Minibinder design against a thioredoxin domain-containing protein

The target was a thioredoxin domain-containing protein from Candidatus Methanomassiliicoccus intestinalis.

Target sequence: MSKNLEVGEPVPDFELPEASTDTIRLSDVYSSHTTVLAFYQSDFGMMCTVEFMKLTEMYPQFKDLGVQILGISTNSMFTHAGWKTRIMIPFPLLADFDASVTELYGVLEGDIGYLEGRSKRAIFVINKEGILVYKWVTDNPALEPDYDKILTVCKNMSD

Starting binder: ESFFDKMRKIVDSGDLAGFEDYDYYVDELYDSIEGDEELTEKFFEIYDRFLELMREKERKKRR

Co-folded model of the target and the binder:
Amino acid sequence: MSKNLEVGEPVPDFELPEASTDTIRLSDVYSSHTTVLAFYQSDFGMMCTVEFMKLTEMYPQFKDLGVQILGISTNSMFTHAGWKTRIMIPFPLLADFDASVTELYGVLEGDIGYLEGRSKRAIFVINKEGILVYKWVTDNPALEPDYDKILTVCKNMSD
Amino acid sequence: ESFFDKMRKIVDSGDLAGFEDYDYYVDELYDSIEGDEELTEKFFEIYDRFLELMREKERKKRR
Repeated sequence: MSKNLEVGEPVPDFELPEASTDTIRLSDVYSSHTTVLAFYQSDFGMMCTVEFMKLTEMYPQFKDLGVQILGISTNSMFTHAGWKTRIMIPFPLLADFDASVTELYGVLEGDIGYLEGRSKRAIFVINKEGILVYKWVTDNPALEPDYDKILTVCKNMSD
Repeated sequence: ESFFDKMRKIVDSGDLAGFEDYDYYVDELYDSIEGDEELTEKFFEIYDRFLELMREKERKKRR
């Protein structure tokens, strides 16, 4: 277990509820797919909406590469279900309600008051061996990840 | 002036400059709107307008 994961290290495994009654275990996903973990601050947040609309638009390209995206926030699975339906997100949103996985990945927000206890915006790309191959984390809630870079990293793993 | 009125003004500005204030009002509202059909409808009226503006901005960026 590591709170400051570095590229080249194995990622911690976890199991979290998805929007329905199902749970998803991370290692069940990356064993078959290069996996993008997209940690975010809040369902229905303005910048989170911009981010996830973009990821949704790009999702066919990720699927063509055999890549799965998992969104993670500290919202409940009921809020996830509502948001997923409203903006038609085609990939799972995982509920880290007690923030234990968010803390495990070192992305728990502790400095911005209205976001305290939520996840920072972050991207982790995980290869099929469970190894971290790309990490982007921001302390600035107004910043977006480099979507083209994420896709390029995933293309390199598909080869 | 209600949180909904403040949120609507931010969305109607057509600019993300107010996003921290908007997200603060959303957090304040979640405890109040769960299970309340009228409040839920007001929230989604505003959120759906935001979605329309963002989709329109994306179309204008394409060349």

Binding was never measured, and every structure and outcome here came from computational prediction.

The first design made the swap F19Q in the binder's second helix, where the phenylalanine had rested against the target's M46, M47, P141 and A142. Computed binding went up, and this became the current lead. Q19 kept only the M46 contact, while binder Y22 gained a hydrogen bond to the backbone of target F44 and binder V26 met that residue's side chain. Removing the ring may have let the helix settle more closely.

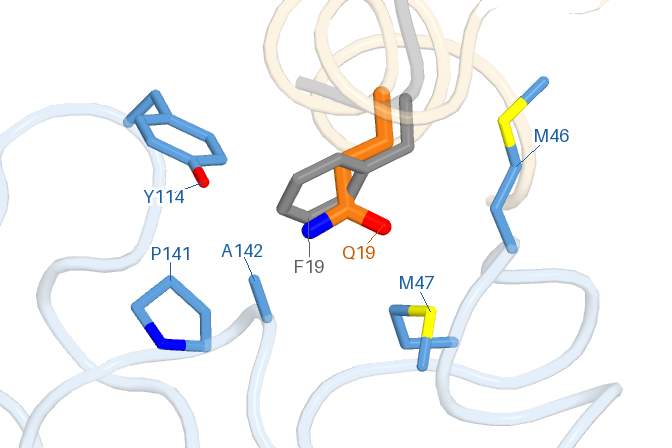
F19Q near target M46, M47, Y114, P141 and A142, with the old side chain gray, the new one orange and target residues blue. Each close-up shows one of several predicted models, with close polar atoms joined by dashes; the description keeps to bonds found in a majority of the models.

R55H, in the third helix, replaced an arginine that only grazed target M53. It was predicted to bind worse than the current lead. The histidine did pack against M53, but binder Y30 lost touch with target G82, and these small changes offered no clear explanation.

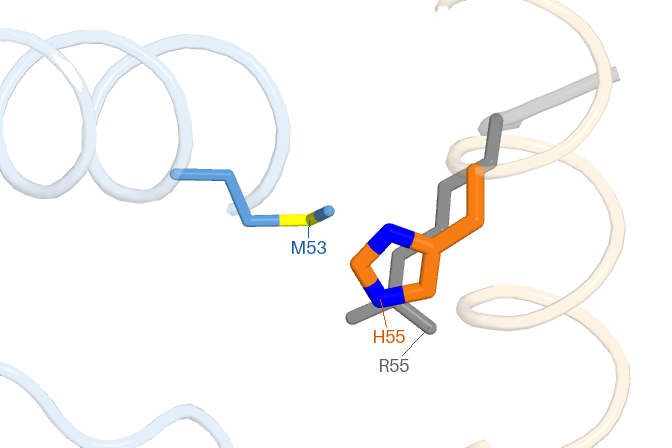
R55H beside target M53.

Y24I/Y47L exchanged two tyrosines. Y24 had touched target Y114, while Y47 had lain among the target's F44, T49, W83, R86 and I87, hydrogen bonding to T49 and W83. The design was far inferior by the score, and the model could not place it reliably. Leucine was plausibly too small for the site around position 47, although the two swaps could not be separated.

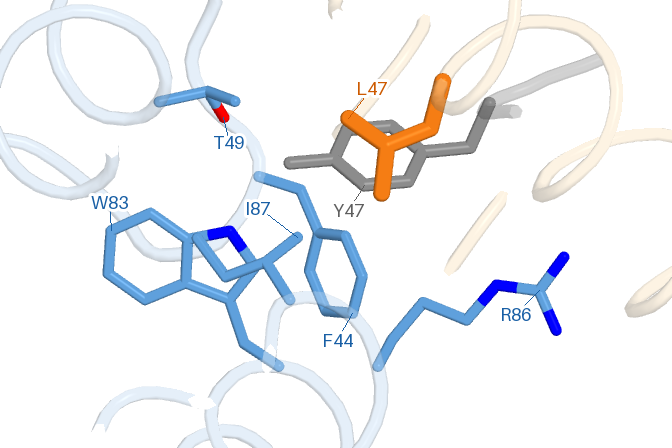
Y47L among target F44, T49, W83, R86 and I87.

D48E lengthened the third-helix acid that formed a salt bridge with target R86. It underperformed in silico. The bridge survived, but hydrogen bonds from binder D27 to target N75 and from binder D31 to target T79 disappeared. Accommodating the longer side chain may have nudged the binder out of position.

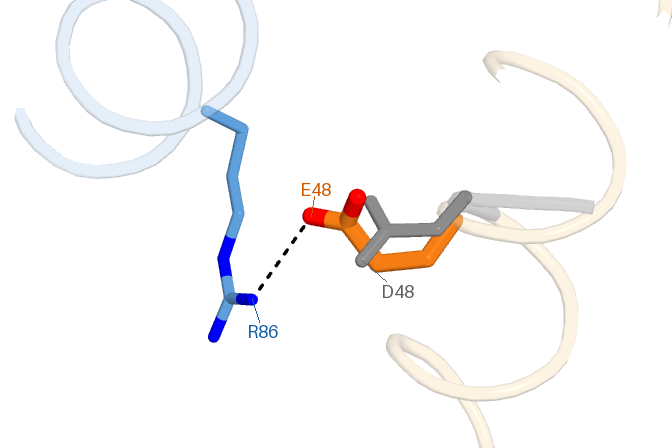
D48E beside target R86.

Y30L/L51F changed a second-helix tyrosine lying against target F44, T79 and G82, and a third-helix leucine touching target I87. Computed binding rose sharply, and both swaps entered the current lead. L30 retained F44 and T79, while F51 extended across T49, M53 and I87. Binder Q19 also hydrogen bonded to the backbone of target P141, and binder E34 to target S76. The larger ring probably covered that mostly nonpolar patch better, but neither swap was tested alone.

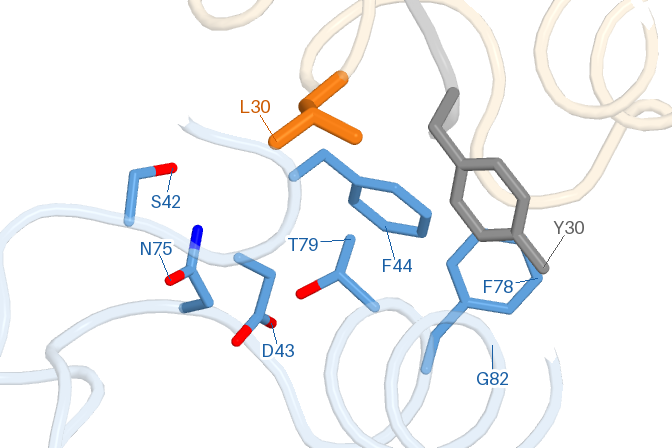
Y30L near target S42, D43, F44, N75, F78, T79 and G82.

Q19Y/R55M came next. Q19 had contacted target M46, M47 and A142 as well as the P141 backbone, and R55 now lay against target M53. The pair was predicted to impair binding severely. The binder shifted, Y19 held only M46, and M55 scarcely reached M53. The result fitted the idea that a ring was awkward at position 19, though losing the arginine may also have mattered.

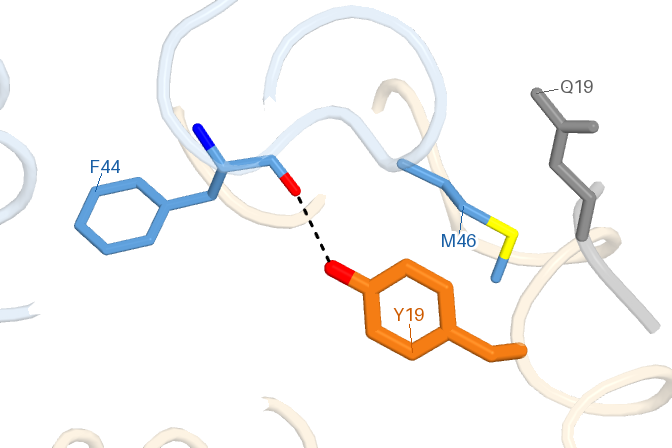
Q19Y near target F44 and M46, with the old binder superimposed on the new pose.

G18A/F44Y/Y47F altered a loop glycine at the edge of target M46, a third-helix phenylalanine against target F44 and R86, and the tyrosine that hydrogen bonded to target T49 and W83. The design outperformed the current lead and replaced it. A18 and Y44 kept their predecessors' contacts. F47 gave up the hydrogen bonds but packed against the target's F44, T49, W83, R86 and I87. The hydroxyl therefore seemed dispensable as long as the ring stayed, although the gain could not be assigned to any one swap.

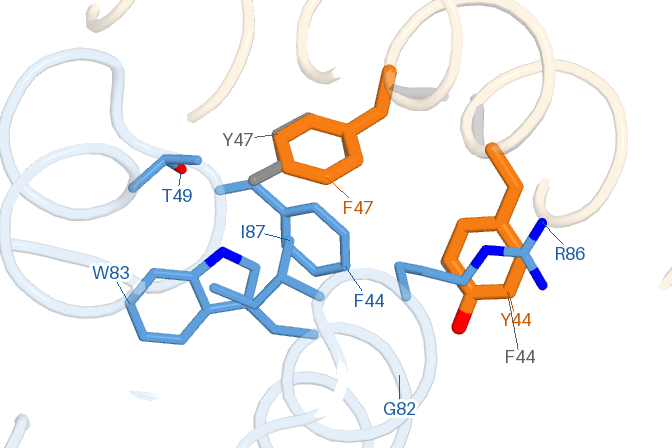
Y47F and F44Y near target F44, T49, G82, W83, R86 and I87.

A17G/Y22W/Y44L involved a loop alanine with no consistent target contact, a second-helix tyrosine on target M46, and the tyrosine against target F44 and R86. Computed binding stayed about level, so the current lead stood. G17 brushed M46, L44 kept the same partners, and W22 added contact with target G45 and a hydrogen bond to the target's F44 backbone. Binder F47 and F50 both lost target T49, which may have offset the additions.

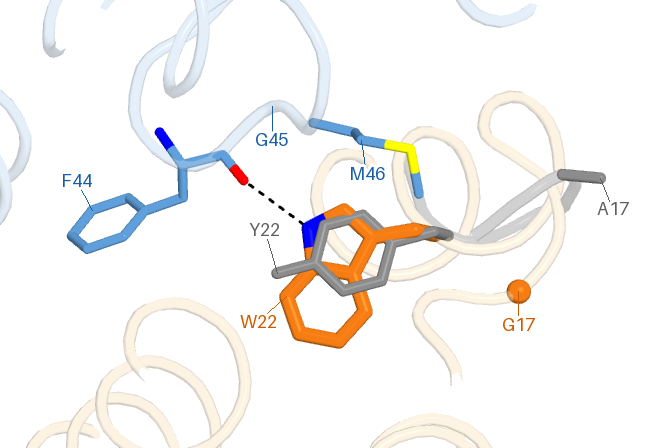
Y22W and A17G near target F44, G45 and M46.

K42R/M54L changed two third-helix residues, a lysine with no lasting hold on the target and a methionine touching target V50. The design scored about the same and was not kept. R42 likewise found no partner. L54 reached target T49, V50 and M53 while binder F50 lost T49, which suggested that packing had merely been redistributed.

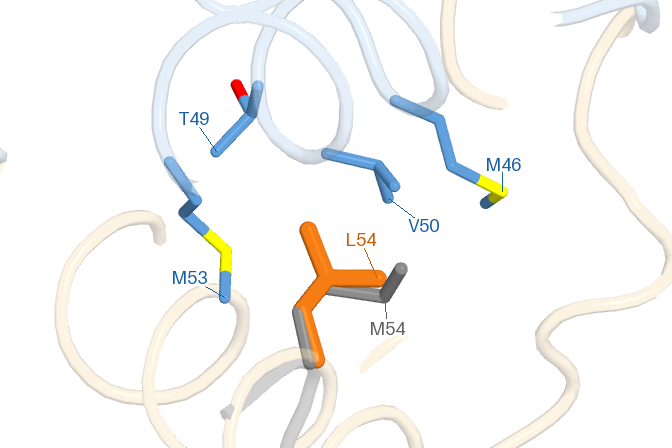
M54L near target M46, T49, V50 and M53.

Y22W was then tried alone, replacing the tyrosine on target M46. Predicted binding was essentially unchanged. The tryptophan again covered target G45 and M46 and hydrogen bonded to the target's F44 backbone. Either large ring apparently served here, and the extra contacts brought no evident benefit.

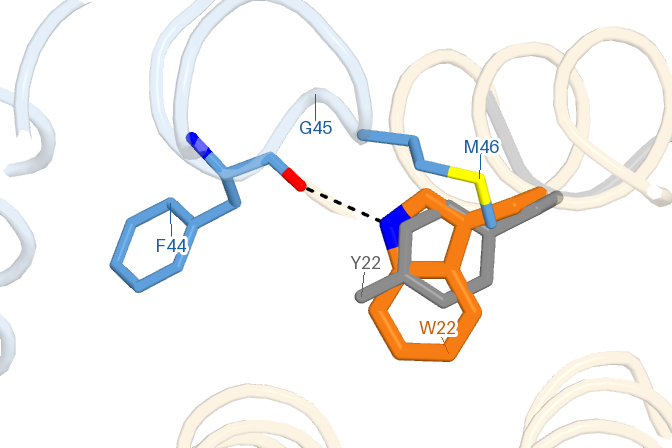
Y22W beside target F44, G45 and M46.

F50L shrank the third-helix residue that packed against target M46 and T49. It was predicted to bind much worse. L50 made no dependable contact, and the losses spread to the binder's V26, L30 and E34, which left target F44, T79 and S76 respectively. Leucine kept the hydrophobic character but apparently lacked the reach to hold this part of the interface.

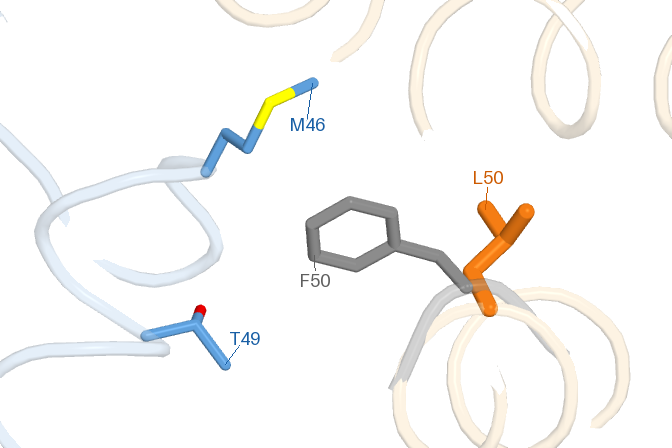
F50L near target M46 and T49.

Y22W/L29A/Y44L combined swaps at the tyrosine on target M46 and the tyrosine on target F44 and R86 with one at a second-helix leucine that had no regular target contact. Computed binding went down. W22 and L44 made the same contacts as before, and A29 made none, but binder E34 lost its hydrogen bond to target S76. Since the other two swaps had been tolerated alongside A17G, L29A was the likeliest cause, perhaps by weakening the binder's own packing.

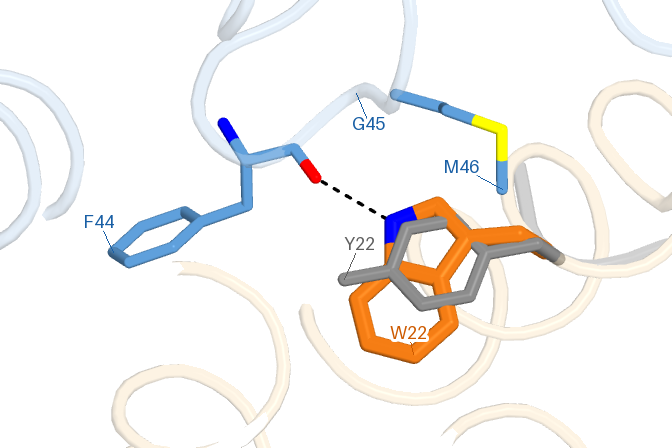
Y22W near target F44, G45 and M46.

Y24K put a lysine in place of the second-helix tyrosine against target Y114. It performed on a par with the current lead and was not adopted. K24 still lay against Y114, presumably through the hydrocarbon part of its side chain. Position 24 thus seemed not to need a ring, which pointed further toward Y47L as the trouble in Y24I/Y47L.

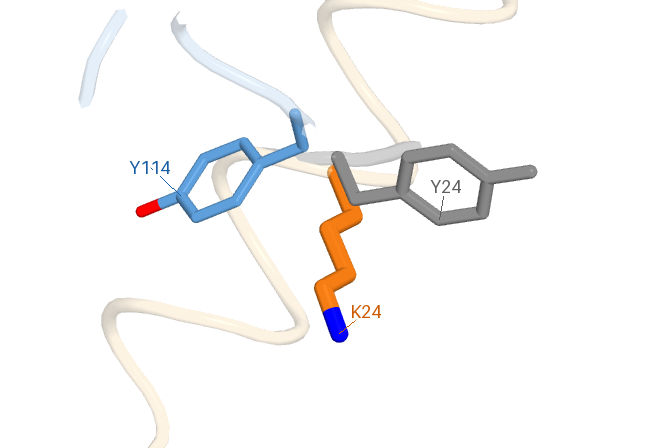
Y24K beside target Y114.

E20Q removed the charge from another second-helix residue touching target Y114. The design underperformed by a wide margin. Q20 stayed on Y114, but the binder's V26, L30 and F50 lost target F44, T79 and T49 respectively. The charge may have helped position the helix, though E20 had shown no salt bridge to the target and its own contacts did not explain the drop.

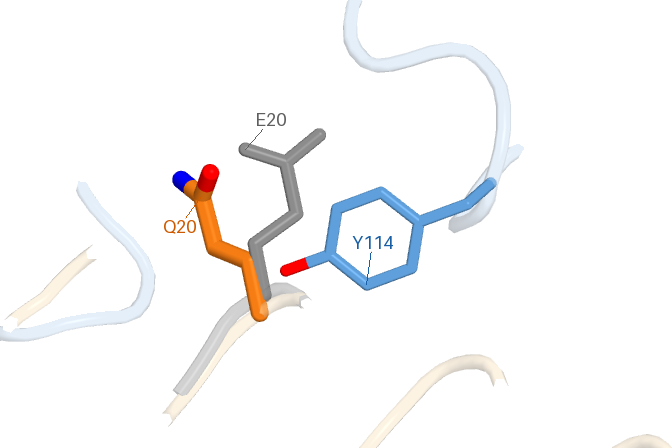
E20Q beside target Y114.

M54L by itself replaced the methionine on target V50. Computed binding hardly moved. L54 touched target T49 and V50, while binder F47 and F50 came off T49. As in K42R/M54L, the leucine seemed to take over packing from its neighbours without adding much.

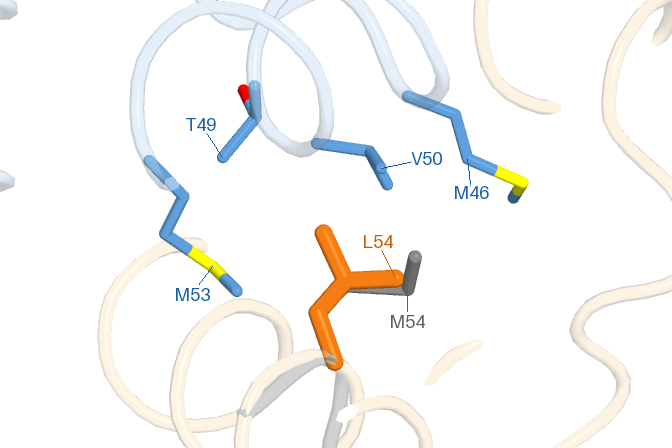
M54L with target M46, T49, V50 and M53.

R8A shortened a first-helix arginine that had no persistent contact with the target. The design was comparable by the score, and the current lead remained. A8 also stayed clear of the target, so the position probably contributed little to the interface.

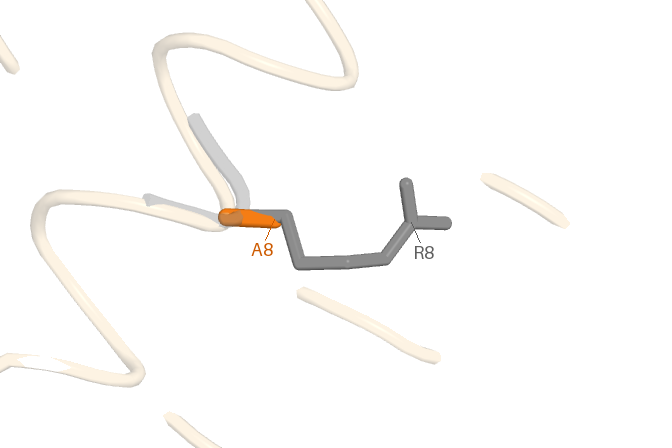
R8A, with no target residue close enough to be drawn.

E34R/F47M/F51M changed a loop glutamate that hydrogen bonded to target S76 and touched F78, along with two phenylalanines. F47 had sat among the target's F44, T49, W83, R86 and I87, and F51 across its T49, M53 and I87. Computed binding fell steeply. R34 found no stable partner, M47 kept only F44, and M51 touched T49, R86 and I87 but not M53. Binder E58 also lost its salt bridge to target K54. Flexible methionines probably filled these sites less well than rings, though the charge reversal may have shared the blame.

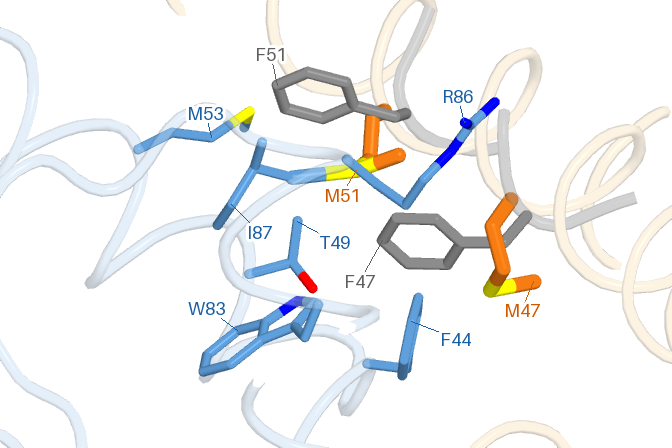
F51M and F47M near target F44, T49, M53, W83, R86 and I87.

Y22H/D27S replaced the tyrosine on target M46 and the second-helix aspartate that formed a salt bridge with target R118. It was predicted to bind far worse. H22 made the same contacts that tryptophan had, whereas S27 only skimmed target Y114 and R118. The broken salt bridge was the more likely cause, since a short, neutral serine could not pair with arginine in the same way, but D27S was not isolated.

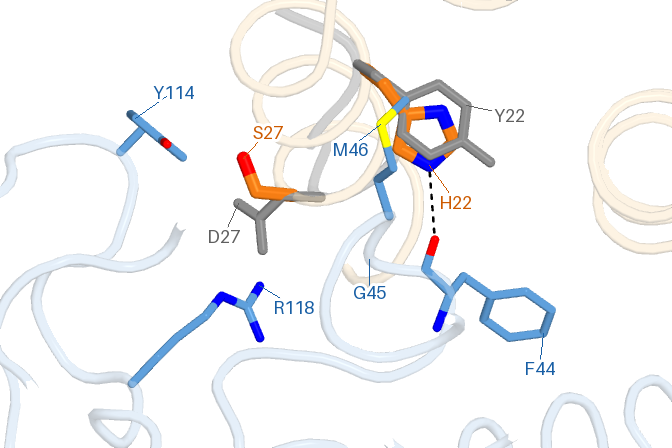
Y22H and D27S near target F44, G45, M46, Y114 and R118.

Y22W/Y24K changed the tyrosines on target M46 and Y114 together. The design matched the current lead in silico without displacing it. W22 repeated its contacts with target F44, G45 and M46, and K24 stayed on Y114. Each swap had been neutral alone, and they appeared to act independently.

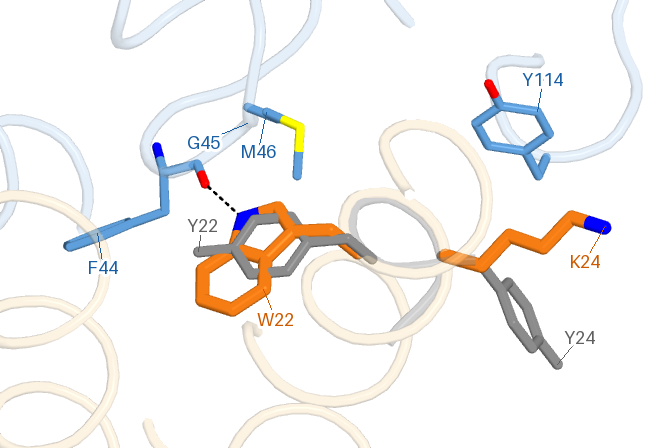
Y22W and Y24K near target F44, G45, M46 and Y114.

The best design overall was the one reached with G18A/F44Y/Y47F, which also carried F19Q and Y30L/L51F. It was predicted to bind far better than the starting binder, with a confidently modelled interface.

Final binder: ESFFDKMRKIVDSGDLAAQEDYDYYVDELLDSIEGDEELTEKFYEIFDRFFELMREKERKKRR

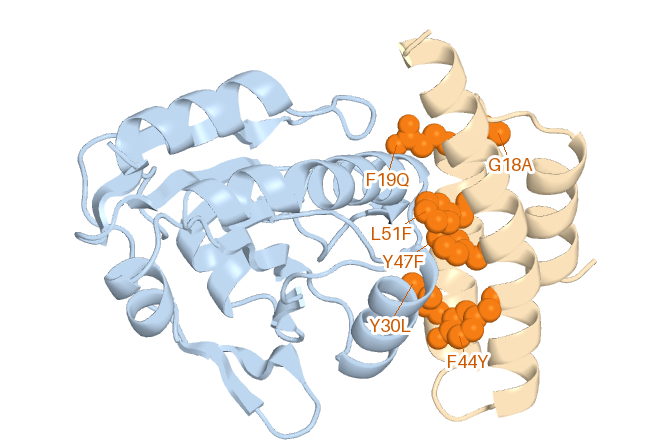
The final complex, with the target pale blue, the binder pale orange and side chains that differ from the start as orange spheres.

The predictions favored a binder whose second and third helices covered the target's largely hydrophobic surface around F44, M46, T49, M53, W83 and I87. Phenylalanines at binder positions 47, 50 and 51 carried much of this packing, supported by V26, L30 and F43. The evidence for a ring was most direct at 50, while at 47 and 51 it came from combined swaps. Position 19 did best with glutamine, which could reach the target's P141 backbone.

Around that core, the predictions favored acids on the binder: D27 facing target R118, the short D48 facing target R86, E34 near target S76, and E20 beside target Y114, for reasons that remained unclear. Binder positions 8, 22, 24 and 54 tolerated alanine, tryptophan, lysine and leucine respectively, without predicted gain. The changes to avoid were nonaromatic side chains at 47 or 50, a ring at 19, removing the charge at 20, lengthening D48 and putting histidine at 55. Less certainly, the same applied to replacing D27 or trimming L29.